# Minibinder variants against UPF0102 protein SAR116_1625 from Puniceispirillum

Target sequence: MATADHTGSNMPITNRTPHKTSPHKTSKSARFKAAEKAGHLAEARAALWYRLRGFRILARRWHSHVGEIDIIAQRGALLVFCEVKYRQQDIHSASPSTRQQKRITRAASLFMAASPQHHNHQCRFDVILIERKPHALWSRLIPIINAW

Starting binder sequence: MLKRLEKVLKDFVRSNNSFSPEVIQVVLDFIADYGEDNGVDVDELEEFAKKFVKYLKKNFKKNDEDDEEIDEIVEEYSKEIKKQKKKLKKKIQ

Computed backbone of the complex, before any changes:
């Protein structure tokens, strides 16, 4: 029935929800905007978190044919490859699946191979979880250092 | 303490090339996390957040259509801070 939209280049509905003059659609548009933006907001907060800790962000959404890395950050001789997750209500595991871990690790290897200056750098794989708990004032950032 | 936070947030907003409701939400959520992690007084945190948003409105381009949404976000942030302050008073008493 409904065709799947092009997920990669199509903007989330909340980003492109028009600012309609109709007042009847304002509250519905705000709810859709909040839901569609969660992934972008989580990535932005994770990047800020690293920058406050002295990391330089080398890349965001770094793409390769074997996988994608949400954030690549560096502090001195330490390279961090970070997966950012926005926790939905019923998800109890923060860890990426073994398959996803292997994809991220392969992508990290390609990144390092393309950049000889990282030859002797230490690698670390992190997960940054953005969690919205019931009754919380705002969502929380939970760093899981050395997640695998 | 808040000076480094301000510098990092200013750099973040500048790199996004525009001022939008999405950016404000990220900024406010991050300020709240920072305050909890570092034990910043809730009144001081609220004042910082309001001053920072005012700075953004003065110094960055925004669509007039976004003003209402941004004001709603800031208002909701203030409501949450007041709730947290009331809980602290109740706990102390």
């Amino acid at each position: 029935m409904a065709t799947a939209d092009h997920t990669g280049s199509n903007m989330p509905i909340t980003n492109r929800t028009p600012h309609k003059t109709s007042p009847h659609k304002t509250s519905k548009s705000a709810r859709f905007k909040a839901a569609e933006k969660a992934g972008h907001l989580a990535e932005a907060r994770a990047a800020l978190w690293y920058r406050l800790r002295g990391f330089r962000i080398l890349a965001r959404r770094w793409h390769s044919h074997v996988g994608e890395i949400d954030i690549i950050a560096q502090r001195g001789a330490l390279l961090v490859f970070c997966e950012v997750k926005y926790r939905q209500q019923d998800i109890h595991s923060a860890s990426p699946s073994t398959r996803q871990q292997k994809r991220i690790t392969r992508a990290a290897s390609l990144f390092m191979a393309a950049s000889p200056q990282h030859h002797n750098h230490q690698c670390r794989f992190d997960v940054i979880l953005i969690e919205r708990k019931p009754h919380a004032l705002w969502s929380r950032l939970i760093p899981i250092i050395n997640a695998w | 303490m808040l000076k480094r936070l301000e510098k990092v947030l200013k750099d973040f907003v500048r790199s996004n090339n525009s001022f939008s409701p999405e950016v404000i939400q990220v900024v406010l959520d991050f300020i709240a996390d920072y305050g909890e992690d570092n034990g910043v007084d809730v009144d001081e945190l609220e004042e910082f957040a309001k001053k920072f948003v005012k700075y953004l409105k003065k110094n960055f381009k925004k669509n007039d259509e976004d003003d209402e949404e941004i004001d709603e976000i800031v208002e909701e942030y203030s409501k949450e801070i007041k709730k947290q302050k009331k809980k602290l008073k109740k706990k102390i008493q």

All structures and binding effects described here, however plausible, were computed rather than measured.

## The target's helical face and the binder's periphery

Trial 1 applied Leu5→Phe + Asp11→Glu + Phe12→Leu + Asp33→Ser to the starting binder, the initial incumbent, and the variant was predicted to bind less avidly. In the incumbent's helix 1, Leu5 grazed target Leu52, Asp11 paired with target Arg51, and Phe12 rested on target Ala44 and Leu48. Asp33, in helix 2, formed a salt bridge with target Arg45, lay against target Arg140 and hydrogen-bonded to the backbone of target Leu141. The variant could not be docked reliably, so no single swap could be blamed, and all were dropped.

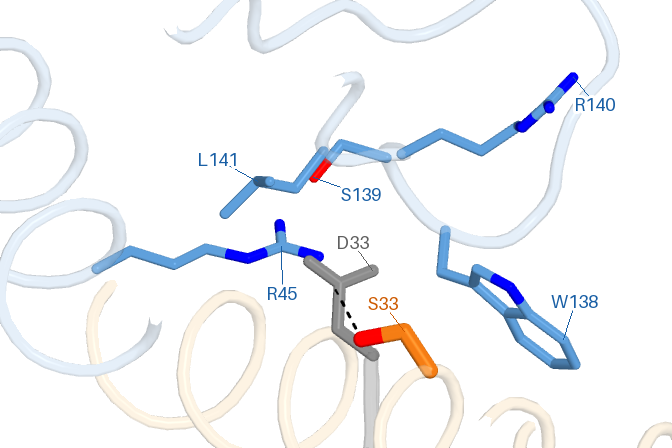
Asp33→Ser near target Arg45 and Trp138 to Leu141, with the old side chain gray, the new one orange and target residues blue. In every panel, a dashed line is a polar contact in that particular model; the discussion ignores those that don't recur across predictions.

In trial 2, Glu65→Ser left predicted affinity essentially as it was. Neither side chain at this helix 4 position kept contact with the target, and Glu65 stayed.

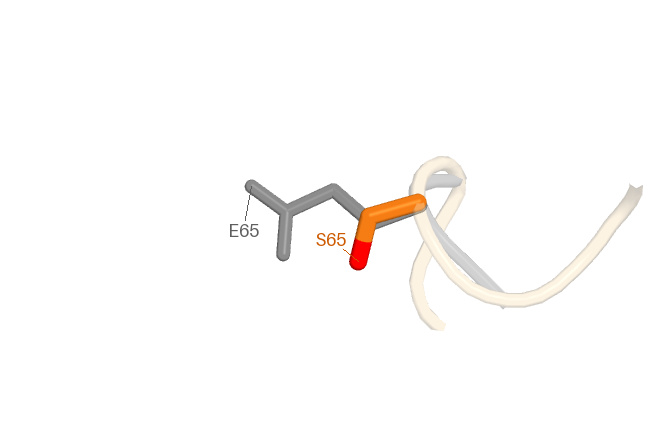
Glu65→Ser, with the old binder laid onto the new pose and no target residue near enough to draw.

Judged against the incumbent, the Glu22→Asn variant of trial 3 had a modelled hold that was neither firmer nor looser. Glu22, in helix 2, had lain against target Lys37 and formed a salt bridge with it, whereas the neutral Asn rested on target Leu41. The ion pair thus seemed replaceable, although the swap was not kept.

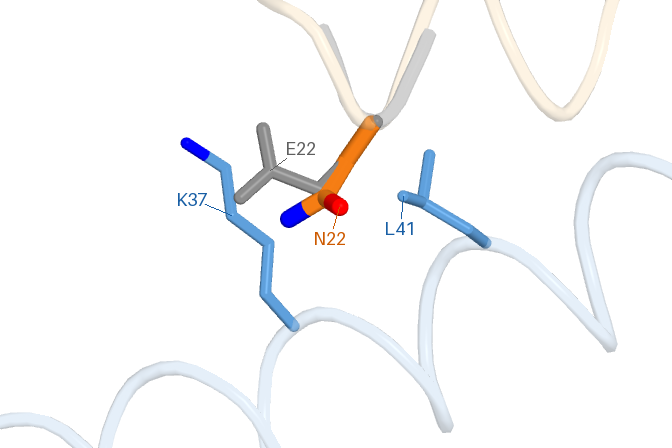
Glu22→Asn beside target Lys37 and Leu41, with the old binder laid onto the new pose.

With Gln84→Ala in trial 4, the binder was expected to bind much like the incumbent. Shortening this helix 4 side chain removed only a glancing contact with target Trp138, which apparently contributed little. The incumbent stood.

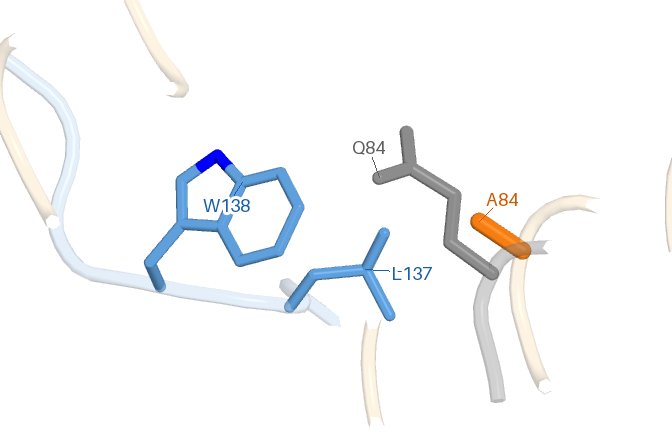
Gln84→Ala near target Leu137 and Trp138.

## The patch around target Leu48

In trial 5, the affinity of the Phe30→Trp variant was estimated to be lower than the incumbent's. Phe30, in helix 2, had sat against a hydrophobic patch formed by target Leu48, Trp49 and Leu52. With Trp, no dependable pose emerged, perhaps because the larger ring did not fit between the helices. The swap was discarded.

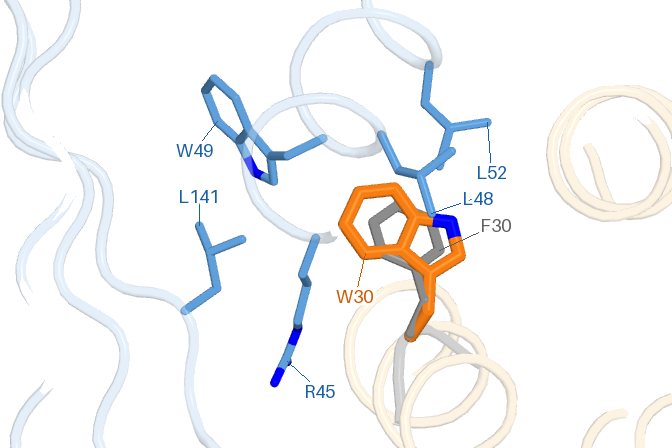
Phe30→Trp among target Arg45, Leu48, Trp49, Leu52 and Leu141.

Trial 6 introduced Phe30→Val, and this binder was predicted to bind far more avidly than the incumbent. Of the old patch, Val30 touched only target Leu48. The pose shifted, and binder Asp33 lost its contacts with target Arg140 and the Leu141 backbone. The shrinking set of contacts did not itself explain the gain, but the Trp and Val results together suggested that a compact side chain here let the binder seat better. This variant became the incumbent.

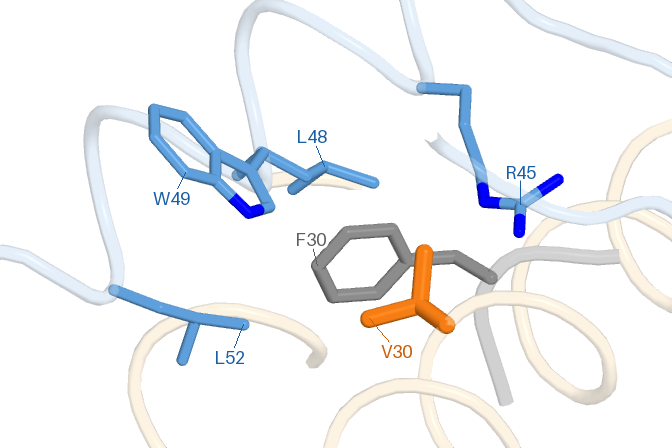
Phe30→Val among target Arg45, Leu48, Trp49 and Leu52.

In trial 7, Leu9→Phe + Ser15→Ala + Gln25→Lys + Glu80→Asp sharply weakened predicted affinity. Previously, Leu9 had brushed target Leu48, Ser15 had made no lasting contact, Gln25 had skimmed target Arg132 and Leu137, and Glu80 had lain on target Leu137 and Trp138. The variant's pose was too uncertain to interpret. Extra bulk at position 9 or a positive charge near target Arg132 might have been responsible, but neither was tested alone. The set was dropped.

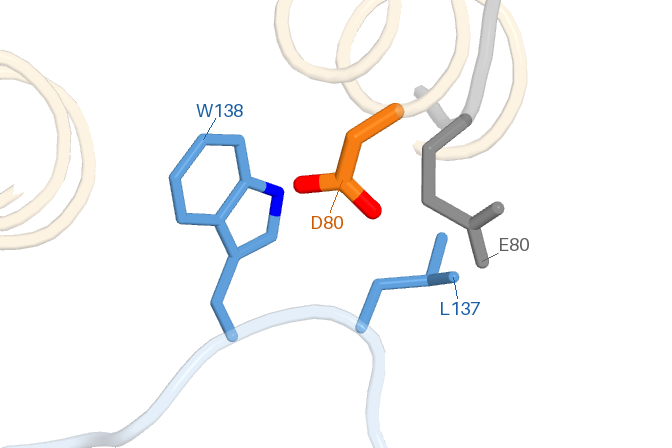
Glu80→Asp near target Leu137 and Trp138.

## The charged rim and the flanking helices

In trial 8, the Asp11→Glu + Glu22→Asp + Asp33→Gln + Glu76→Ala variant had a firmer modelled hold than the incumbent. Gln33 exchanged the salt bridge to target Arg45 for a hydrogen bond, settled against target Arg140 and Leu141, and restored the bond to the Leu141 backbone. Its longer amide, able both to donate and to accept hydrogen bonds, plausibly suited this gap between a target helix and strand.

Asp22 preserved the salt bridge to target Lys37 and the contact with Leu41. Glu11 only brushed target Arg51, where Asp had formed an ion pair, and position 76 still just grazed target Leu137. Binder Leu9 also closed onto target Leu48. The gain could not be assigned to one swap, and all four were carried forward.

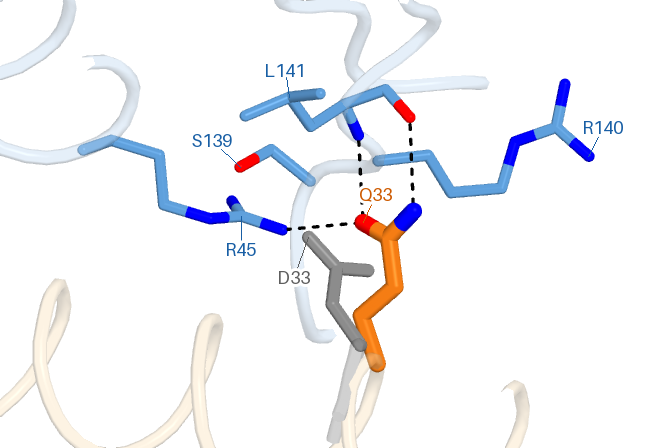
Asp33→Gln beside target Arg45, Ser139, Arg140 and Leu141.

With Asp71→Glu in trial 9, the binder was expected to bind about as well as the incumbent. This helix 4 position engaged the target with neither acid. Elsewhere, binder Leu9 and Val26 came away from target Leu48 and Arg45, respectively, at no evident cost. Asp71 was retained.

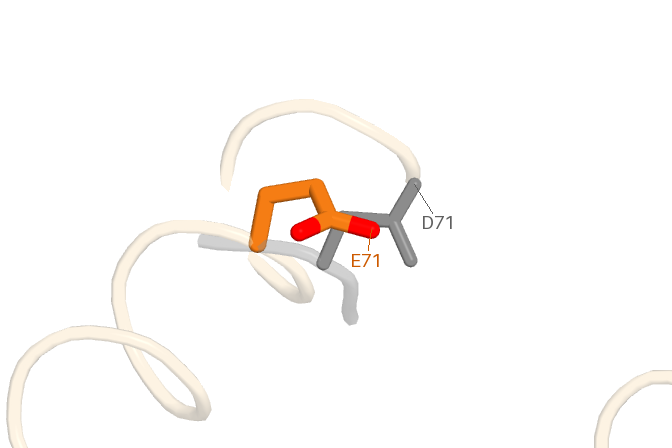
Asp71→Glu, with no target residue near enough to draw.

In trial 10, the affinity of the Arg4→Tyr + Phe12→Val + Asp66→Gln + Glu69→Phe variant was estimated to be far below the incumbent's. Arg4 had hydrogen-bonded to the backbone of target Arg51 and Leu52; Tyr kept the first bond but merely leaned on Leu52. Val12 touched target Leu48 and Arg51 but lost the contact Phe had made with Ala44, and the pose shifted. Positions 66 and 69 remained off the interface. Poorer anchoring of helix 1 was a reasonable but unproven explanation, and none of the swaps was kept.

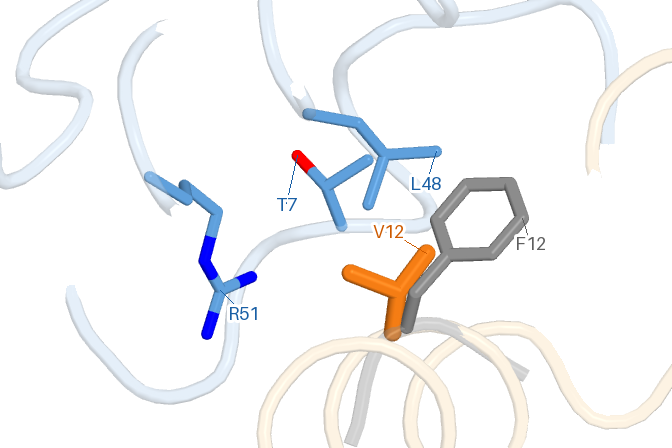
Phe12→Val near target Thr7, Leu48 and Arg51, with the old binder laid onto the new pose.

Trial 11 combined Leu9→Phe + Glu11→Ile + Glu69→Lys + Glu80→Arg, and the binder was predicted to bind far less avidly than the incumbent. Phe9 only grazed target Leu48, on which Leu had rested. Ile11 still brushed target Arg51 but offered no opposite charge, and binder Val8 lost contact with that arginine. Lys69 made no steady contact.

In helix 4, Arg80 stayed on target Leu137 and bonded to its backbone, but left Trp138 and brought a like charge close to target Arg132. Repulsion there may have contributed to the loss, despite new contacts from binder Ile81 and Gln84 to target Trp138 and Leu137, respectively. The incumbent stood.

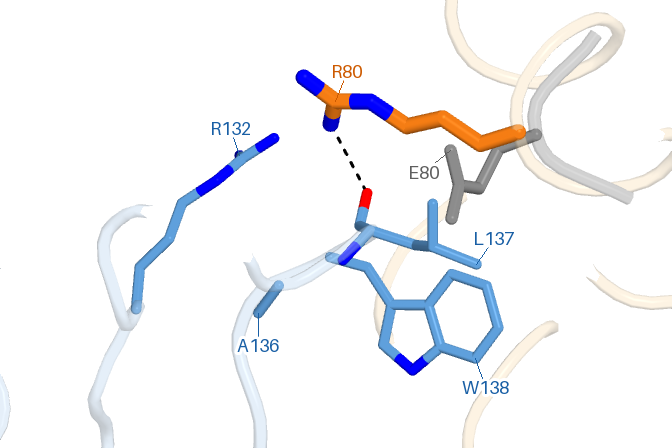
Glu80→Arg near target Arg132, Ala136, Leu137 and Trp138.

## The segment from target Leu137 to Leu141

In trial 12, Ala76→Asp left predicted affinity about the same. Asp76, in helix 4, rested on target Leu137, which Ala had only skimmed. A small charged side chain probably gained little from a leucine surface, and Ala76 was retained.

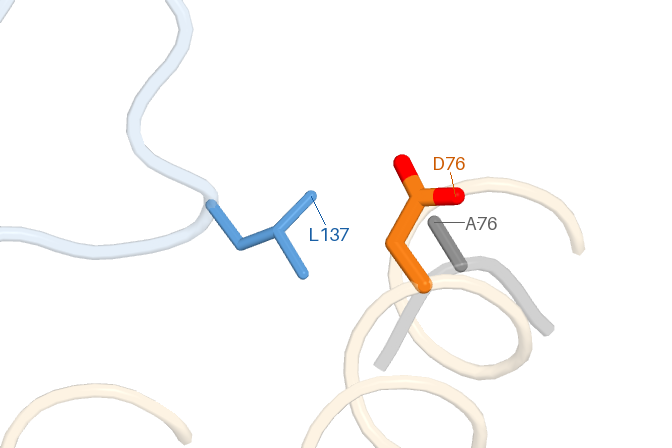
Ala76→Asp beside target Leu137.

In trial 13, the modelled hold of the Phe12→Tyr + Asp29→His + Gln33→Asn + Glu47→Lys variant was comparable to the incumbent's. Tyr12 kept target Leu48 but lost Ala44. Asp29, in helix 2, had formed salt bridges with target Arg45 and Arg132 and a hydrogen bond with Ser139. His29 gave up the ion pairs, stayed against target Arg45 and Trp138, and bonded to the backbone of Leu137 and Ser139.

The shorter Asn33 kept the hydrogen bond to target Arg45 but reached the backbone of Ser139 instead of Leu141. Lys47, in helix 3, lay off the interface. The pose shifted and binder Leu9 left target Leu48. The new backbone bonds may have offset these losses, but the set was not adopted.

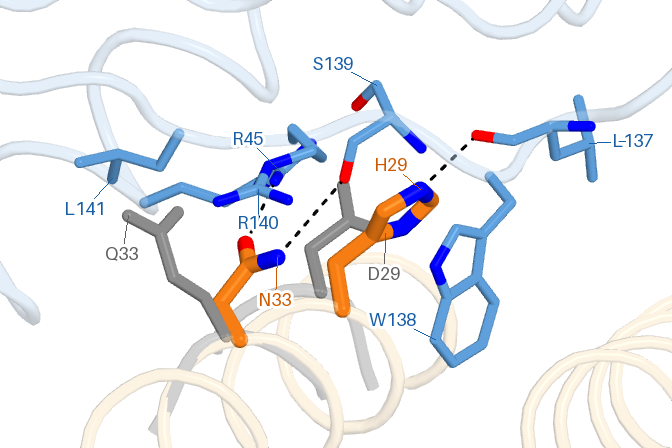
Asp29→His + Gln33→Asn near target Arg45 and Leu137 to Leu141, with the old binder laid onto the new pose.

With Leu9→Phe + Glu11→Ile + Ser20→Glu + Tyr77→His in trial 14, the binder was expected to be much weaker than the incumbent. Phe9 rested on target Leu48 as Leu had, Ile11 brushed target Arg51, and loop position 20 stayed clear of the target. The clearest change was in helix 4, where the smaller, more polar His77 lost the contact Tyr had made with target Trp138. However, Phe9 and Ile11 had also been part of trial 11, so His77 could not be singled out. All four swaps were discarded.

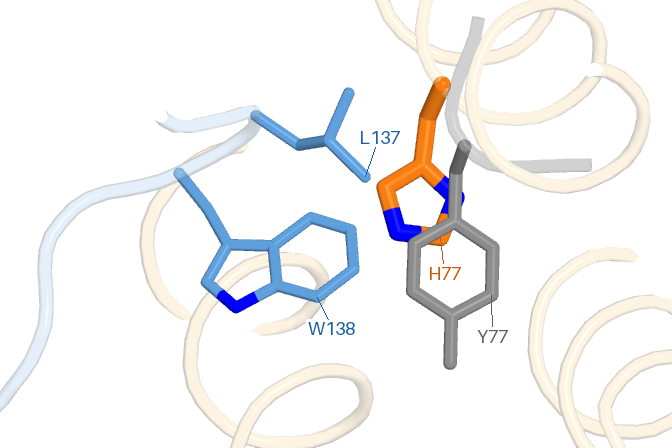
Tyr77→His near target Leu137 and Trp138.

In trial 15, the affinity of the Asp29→Asn variant was estimated to be close to the incumbent's. Asn29 remained against target Arg45 and Trp138 but lost the salt bridges to Arg45 and Arg132 and the hydrogen bond to Ser139. Binder Leu9 and Val26 again drew back from target Leu48 and Arg45. The charge at position 29 thus appeared dispensable, possibly because its ion pairs barely repaid the cost of shedding water. The incumbent was unchanged.

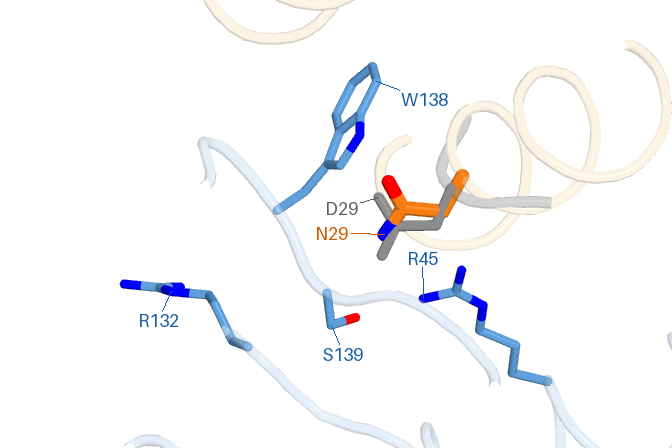
Asp29→Asn among target Arg45, Arg132, Trp138 and Ser139.

Trial 16 combined Asp29→Asn + Ala32→Met + Ile70→Val + Ala76→Asp, and the binder was predicted to bind more avidly than the incumbent. Asn29 lost the salt bridges and the contact with target Trp138, but lay on target Arg45 and hydrogen-bonded to Ser139. Met32, in helix 2, rested on target Trp138 as Ala had, and Asp76 met target Leu137. Val70 was off the interface, and binder Leu9 left target Leu48.

Because Asn29 and Asp76 had each made little difference alone, a plausible source of the gain was the long, flexible Met32 covering more of the tryptophan ring. An effect of Val70 or of the combination could not be excluded. All four swaps were kept.

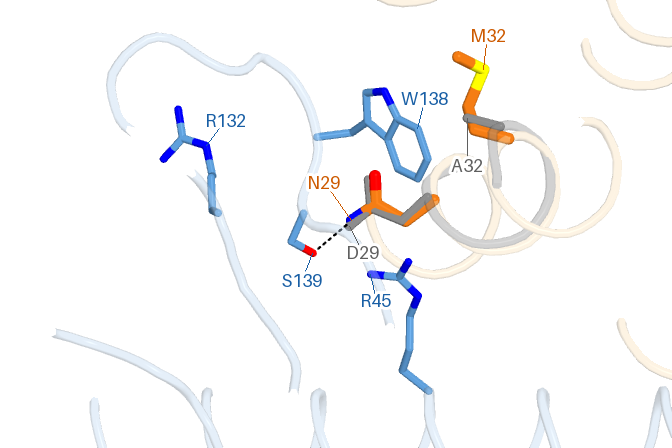
Asp29→Asn + Ala32→Met near target Arg45, Arg132, Trp138 and Ser139.

## The interface as a whole

The trial 16 variant was the best overall, with a confidently modelled interface and a predicted affinity far above that of the starting binder. Its net changes were Asp11→Glu + Glu22→Asp + Asp29→Asn + Phe30→Val + Ala32→Met + Asp33→Gln + Ile70→Val + Glu76→Asp.

Final binder sequence: MLKRLEKVLKEFVRSNNSFSPDVIQVVLNVIMQYGEDNGVDVDELEEFAKKFVKYLKKNFKKNDEDDEEVDEIVEDYSKEIKKQKKKLKKKIQ

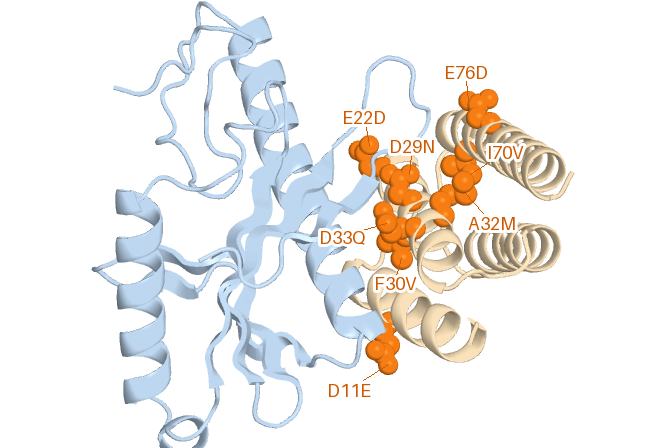
The final complex, with the target pale blue, the binder pale orange and side chains that differ from the start as orange spheres.

The predictions favored a close-fitting hydrophobic surface against target Leu41, Ala44, Leu48 and Leu52, supplied by binder Leu5, Val8, Phe12, Val26, Val30 and Tyr34. The clearest single preference was for compact Val over an aromatic ring at binder position 30. The best design also covered target Leu137 and Trp138, chiefly with Met32 and Tyr77, supported by Asp76 and Glu80.

Among polar contacts, the favored design placed the amides Asn29 and Gln33 against target Arg45, with hydrogen bonds to target Ser139 and the Leu141 backbone, while binder Arg4 bonded to the backbone of target Arg51. Binder Glu11, Asp22, Glu36 and Asp37 paired with target Arg51, Lys37, Arg140 and Arg53, respectively, although the charges at positions 22 and 29 had each seemed dispensable when removed alone.

The predictions disfavored Trp at binder position 30 directly. On weaker evidence from combined swaps, they also argued against Phe at 9, Ile at 11, smaller side chains at 12 and 77, and positive charges near target Arg132.